The patch this binder covers on its target, a bacterial NAD(P)H-dependent oxidoreductase, is built mostly from loops, with short stretches of helix alongside. It mixes aromatic rings and prolines with charged side chains and exposed backbone.

The target sequence: MTTSPGTLLEALRWRYATKAFDAGRTIPDDLWQTLEDTLVLTPSSYGLQPWRFLVIRDAALKAELRPHSWNQSQITDASHLVVLLARRRIESRDLDRLIDATAGARGLDPATLDGYKQMMAKDLIDGPRSATIDRWASNQVYIALGNLMTAAALLGIDTCPIEGFSPPDYDRILGLEDSDYRSCVVCPCGYRSADDRYASLAKVRYDHAELIERR

The starting design, a 91-residue minibinder: GVLEKLSNGLKLVPMTDPPADEVFVVVLSENDRVLLGSKAESDEPEDIEKAYENVLPFAERLQKKIDELGDDEEKIAKLLEKYSTGFGNIE

Here is the predicted structure of the unmutated complex.
């Protein structure tokens, strides 16, 4: 089963960074479950999945977060608010967890994966990337964000990824300060308001020839 | 224009997002990175003033945290990295 190319492109042209959500419309539970499954199925480097996703529907919590999101109405008015979290650090125990899960899922002796663990450790713990591991983790989370936005568009669901927020205040309010996770990017999900004039603005993308070079 | 300058090069500035026609009052670092903000209802002076009033307590709390670090430039940089956000929405 495949989605037609026209359906995909229509969805991508139809979506935009929604500036006003209809607070009276809620994403049906089955569609929301599909979007959660999309997040879980997202690929990551080594398969390390250095993320968690907080799904917030509670109006009081959304209202508490909104002042720390530049008072943007998408935070309160969207049906669901996703706070995408990234790992603060990657340690040997994280590698062990992935190795154990892989061995379990594939029916392997964990010892056969020692080389894979050593490769990950050399890259992420014992090498230069360790000094910028937060950037590596954020890169992985943005794969999930892109996956979520595309899946939502195909289901007729609007999203507005937001970088204009205070991660330290989110982490405090959400109880993350002493955890292995930090707030990385925020994504309201729901349905555009009829009053959102931005829905009719031309999408601005550079020419195909400027962005695509065939070799 | 700058609405107010705080210590350590922080400043409060009205900023318009032309594609969205949205206006914010933002707190900029010395290097003009956006650290905090508050959306204004319009570009009218009274709405800009309200957005300024909304963001100012957050800016002052951030300034206090910076002041508590004294002249420890490394710790100040690490603090500001926690507020390292992009501007607005992903278009």

All structures and outcomes here are model predictions, and none has been checked by experiment. Each mutant is made from, and compared with, the best design so far, called the baseline.

## Mutant 1: position 83

Should Y83W go into the affinity-maturation round?

Result: No, it is predicted to undermine binding. The binder's helical Tyr83 rests against the target's Pro168, and tryptophan does too. Elsewhere, binder Asp21 loses a backbone hydrogen bond to target Tyr198. Aromatic rings suit proline, but a larger one apparently adds nothing useful.

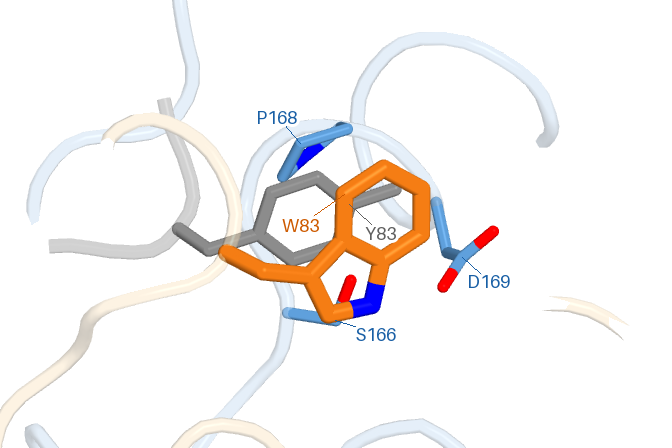
Y83W beside target Ser166, Pro168 and Asp169, with the old side chain gray, the new one orange and target residues blue. These views use one predicted model apiece and draw its polar contacts as dashes; the text counts only contacts that most of the models share.

## Mutant 2: position 83 again

Does Y83I weaken or strengthen the binder's grip?

Result: It weakens the predicted grip. Isoleucine gives up the contact with target Pro168, and the Asp21 hydrogen bond disappears again. Binder Arg61 gains a salt bridge to target Asp169, but also approaches the like-charged Arg172. Tyrosine seems the best fit of the three side chains.

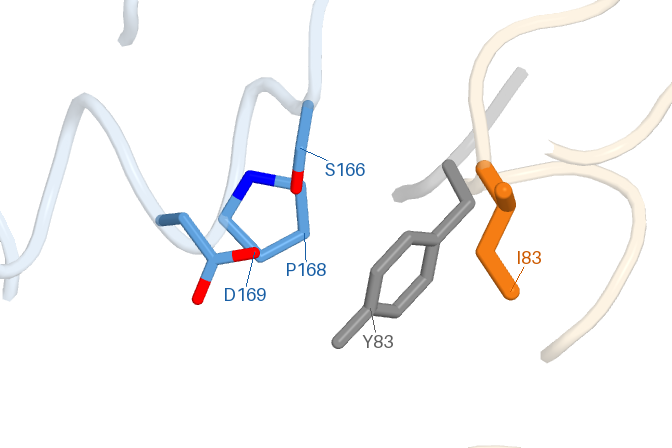
Y83I with target Ser166, Pro168 and Asp169.

## Mutant 3: positions 36 and 82

Will the target be bound less tightly after L36I and K82L?

Result: Yes, much less tightly, the model predicts. On a binder strand, Leu36 grazes target Trp70 and Ser166, while isoleucine grazes only Trp70. Helical Leu82 meets target Pro168 more fully than lysine does, but binder Asp21 and Phe24 lose touch with target Tyr198 and Gln72. Neither edit can be blamed separately.

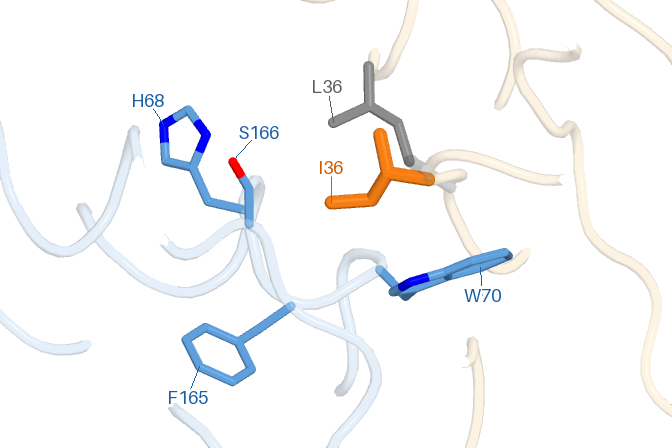
L36I with target His68, Trp70, Phe165 and Ser166.

## Mutant 4: positions 34 and 90

Do V34H and I90T belong in the next round?

Result: No, together they are expected to undermine binding badly. The binder's loop residue Val34 lies against target Trp70, a contact histidine drops. In the binder's tail, Thr90 keeps isoleucine's backbone hydrogen bond to target Pro161 and adds another, but no longer reaches Glu163. Both edits replace a hydrocarbon side chain with a polar one, and either could be costly.

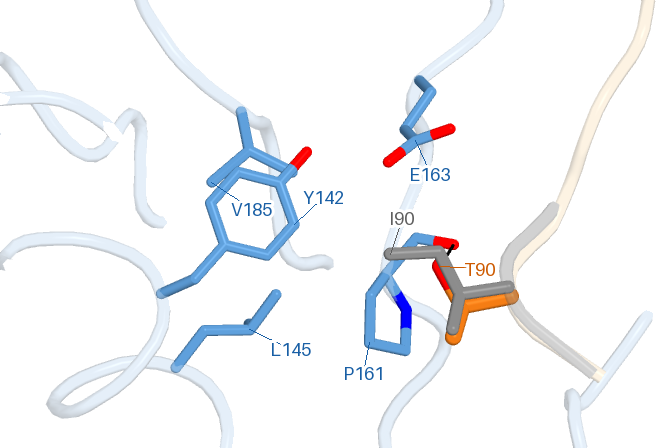
I90T with target Tyr142, Leu145, Pro161, Glu163 and Val185.

## Mutant 5: position 19

Does P19R loosen or tighten the binder's hold?

Result: It tightens the modelled hold and joins the baseline. The binder's loop residue Pro19 has no lasting target contact, and arginine only brushes target Tyr198. Farther away, binder Val26 settles against target Trp70 and Ile90 against Tyr142, while Thr85 leaves Pro167. The benefit may be indirect, with the loop freed from proline's rigid ring.

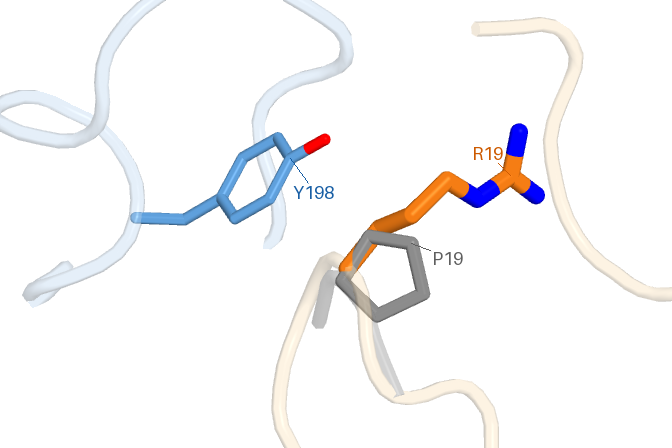
P19R beside target Tyr198.

## Mutant 6: positions 19 and 82

Is the target held less tightly after R19L and K82L?

Result: Yes, less tightly in the prediction. Binder Leu19 skims target Leu201 instead of Tyr198, and Leu82 loses lysine's light touch on target Pro167 and Pro168. The salt bridge from binder Glu22 to target Lys19 also goes, which may contribute. K82L has now appeared in two weaker pairs, though never alone.

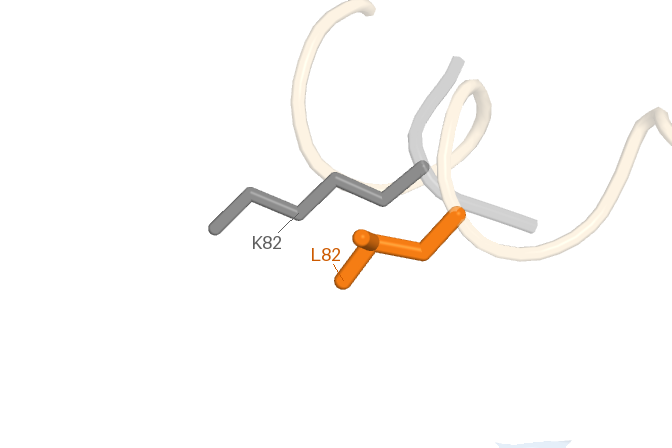
K82L, with the old binder overlaid on the new pose and no target residue near enough to draw.

## Mutant 7: positions 56 and 58

Should L56K and F58L go forward?

Result: Yes, they are predicted to boost binding, and both enter the baseline. They share a binder helix, where position 56 has no lasting target contact before or after. Phe58 leans on target His68, whereas leucine only grazes His68 and Pro67. The contacts do not explain the gain or show which edit supplies it.

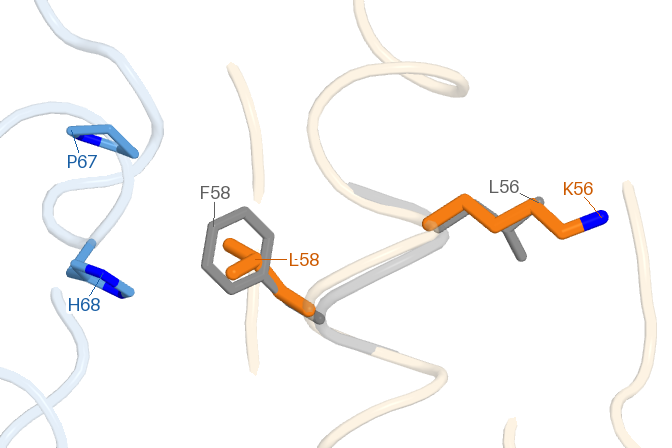
F58L and L56K, shown with target Pro67 and His68.

## Mutant 8: position 87

Does F87Q weaken or strengthen the grip?

Result: It sharply weakens the computed grip. Phe87, in the binder's tail, sits against target Trp70. Glutamine instead touches target Gln72, and its backbone hydrogen-bonds to Gln72 and Gly164. These polar links seem a poor exchange for contact between two aromatic rings.

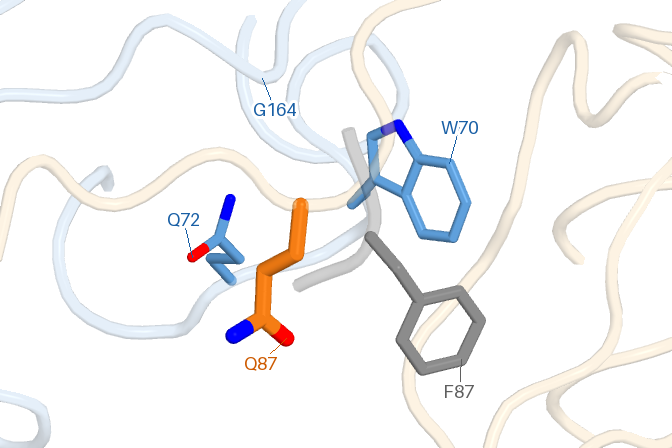
F87Q with target Trp70, Gln72 and Gly164, the old binder overlaid on the new pose.

## Mutant 9: position 86

Will G86R leave the target less tightly bound?

Result: Yes, predicted binding is far weaker. The binder's Gly86 lies just within reach of target Trp70, Glu163 and Gly164. Arginine forms a salt bridge with Glu163, which looks attractive on paper. The tail may need glycine's small size or backbone freedom more than it needs a charge pair.

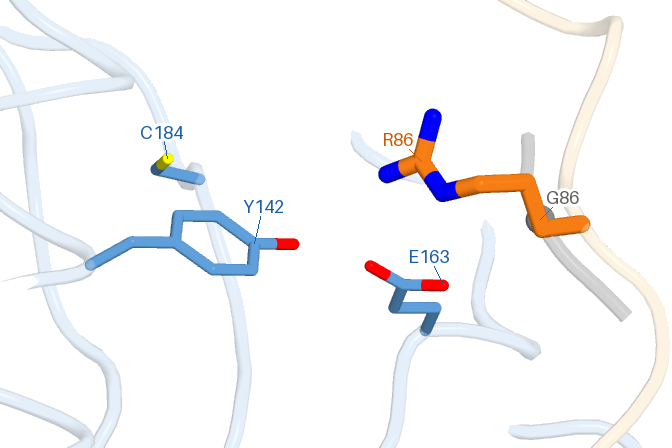
G86R with target Tyr142, Glu163 and Cys184.

## Mutant 10: position 90

Is I90Y worth carrying into the next round?

Result: No, it is expected to damage binding severely. Binder Ile90 nestles among target Tyr142, Pro161 and Glu163. Tyrosine hydrogen-bonds to Glu163 but loses both the Tyr142 contact and the backbone bond to Pro161. Nearby, binder Gly88 loses its backbone bonds to target Glu163 and Gly164, and Asn89 its bond to target Lys19. The bulky ring probably dislodges the tail.

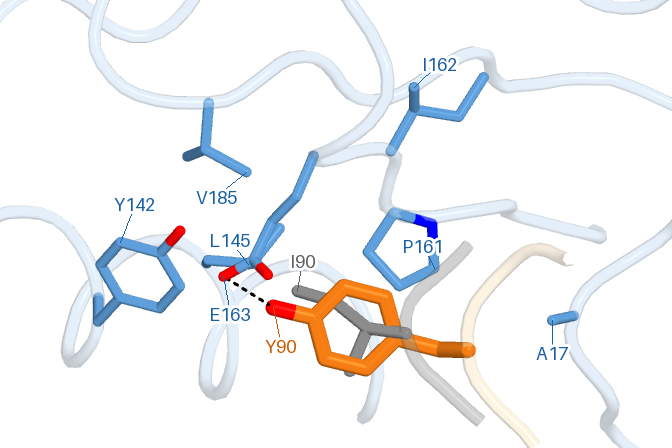
I90Y among target residues including Tyr142, Pro161 and Glu163.

## Mutant 11: positions 20 and 29

Do A20S and S29D loosen or tighten the hold?

Result: They tighten the predicted hold, and the baseline takes both. Binder Ala20 touches target Lys19 and Tyr198, while serine keeps only Tyr198. Position 29 makes no lasting target contact in either form. Both binder loops become more polar, but the contacts offer no clear reason for the improvement.

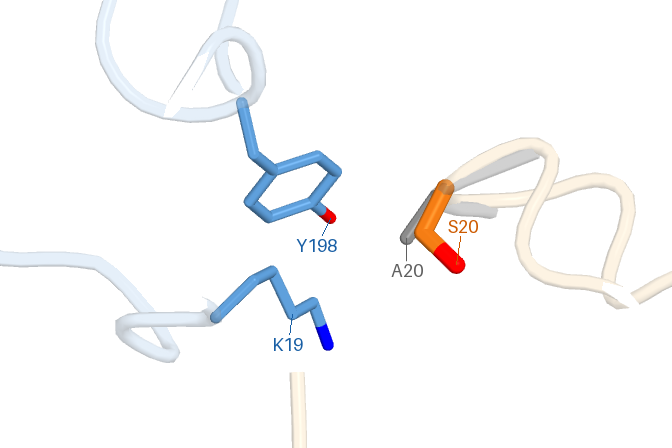
A20S with target Lys19 and Tyr198.

## Mutant 12: positions 49 and 60

Will binding be looser after E49K and E60D?

Result: No, it is modelled as about equally tight, and the baseline stays. Neither position on this binder helix engages the target, before or after. That may be why a charge reversal and a shorter acid pass almost unnoticed.

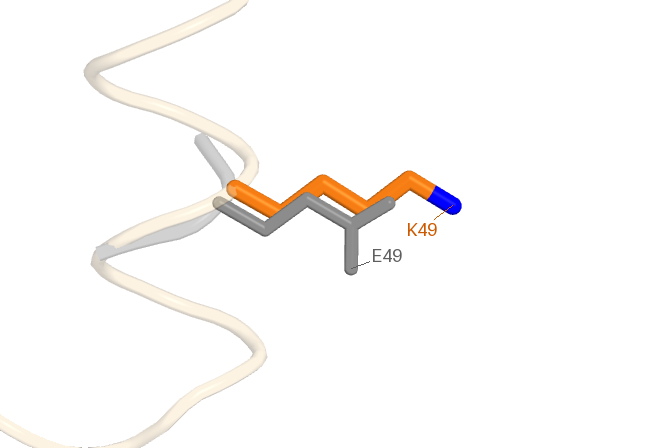
E49K, with no target residue close enough to draw.

## Mutant 13: positions 87 and 90

Should F87I and I90T go into affinity maturation?

Result: No, the model predicts a large loss of binding. Binder Ile87 still touches target Trp70, though without an aromatic ring. Thr90 again adds a hydrogen bond to target Pro161 while giving up contacts, here with Tyr142 and Glu163. Both mutants containing I90T fare badly, which casts suspicion on it without isolating it.

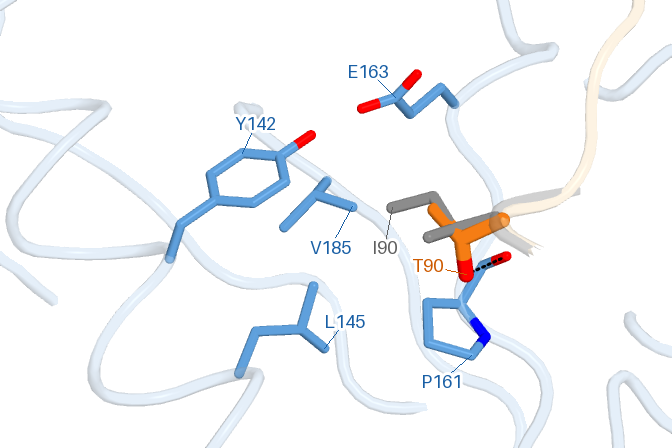
I90T with target Tyr142, Leu145, Pro161, Glu163 and Val185.

## Mutant 14: positions 39 and 86

Do K39Q and G86T weaken or strengthen the grip?

Result: They greatly weaken the expected grip. On a binder strand, Gln39 preserves lysine's backbone hydrogen bond to target Trp70. Thr86 presses against target Glu163, where glycine only brushes it, and its tail neighbors Thr85, Asn89 and Ile90 each lose a contact. This fits a need for glycine at 86, although K39Q may contribute.

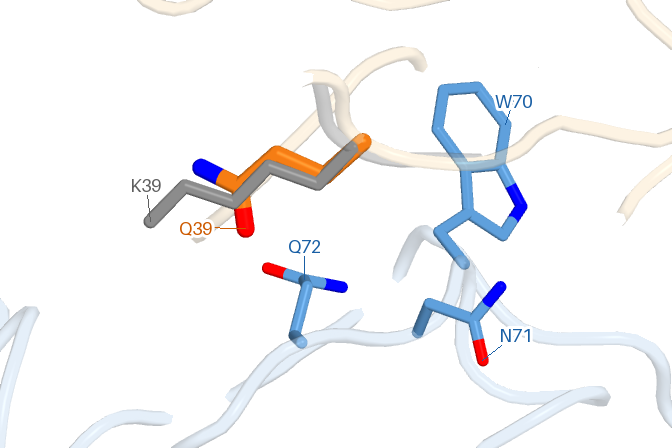
K39Q with target Trp70, Asn71 and Gln72.

## Mutant 15: position 63

Is the target bound less tightly after Q63L?

Result: No, predicted binding is essentially unchanged, and the edit is not kept. Neither glutamine nor leucine at this helical binder position holds a target contact, so the added hydrophobicity presumably has no partner there.

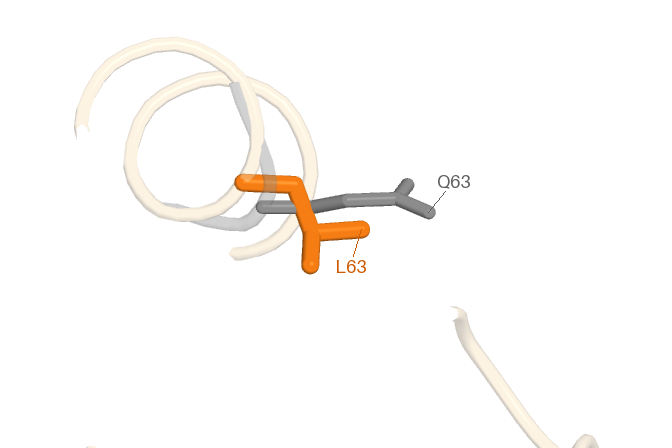
Q63L, with no target residue near enough to show.

## Mutant 16: positions 22 and 89

Should E22A and N89Y be taken forward?

Result: No, they are predicted to undermine binding heavily. Alanine removes the salt bridge from the binder's strand residue Glu22 to target Lys19. Tyr89 touches target Lys19 and Cys160 but loses asparagine's hydrogen bonds to Lys19, Gln72 and Gln74. Both edits strip polar partners from the same lysine, so their costs cannot be separated.

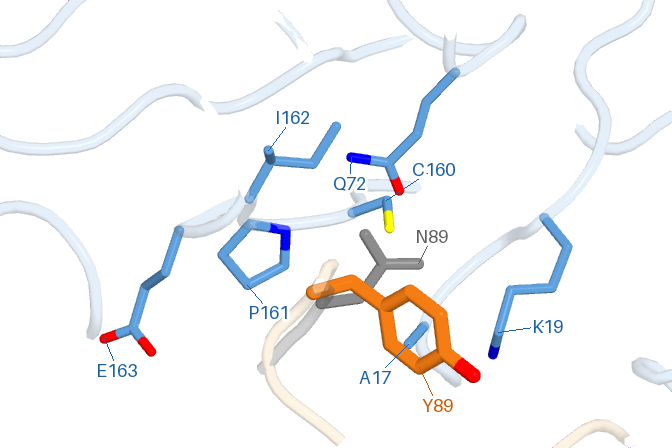
N89Y among target residues including Lys19, Gln72 and Cys160.

## What this target wants

The best design is mutant 11, carrying P19R, A20S, S29D, L56K and F58L. It is predicted to bind far better than the starting design, with a confidently modelled interface.

Its sequence: GVLEKLSNGLKLVPMTDPRSDEVFVVVLDENDRVLLGSKAESDEPEDIEKAYENVKPLAERLQKKIDELGDDEEKIAKLLEKYSTGFGNIE

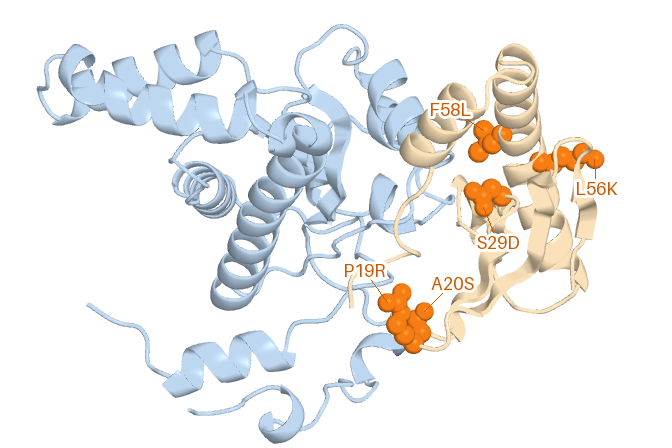
The final complex, with the target pale blue, the binder pale orange and side chains that differ from the start as orange spheres.

The predictions favor preserving the binder's tail, which carries much of the interface. That means glycine at 86, aromatic Phe87 against target Trp70, and hydrophobic, moderately sized Ile90 among target Tyr142, Pro161 and Glu163. Binder Gly88 supplies backbone hydrogen bonds, while Asn89 offers a small amide to target Lys19, Gln72 and Gln74.

Around this, the favored design covers target Trp70 with hydrophobic Phe24, Val26 and Val34, and bonds to its backbone through Lys39. It pairs acidic Glu22 and Glu91 with target Lys19, and sets Tyr83 on target Pro168. Several of these binder residues are never varied alone, or at all, so their roles are inferred from contacts.

The predicted gains come from the rim of the interface or beyond it. The predictions argue against adding bulk to the tail, or trading its close nonpolar contacts for an extra hydrogen bond.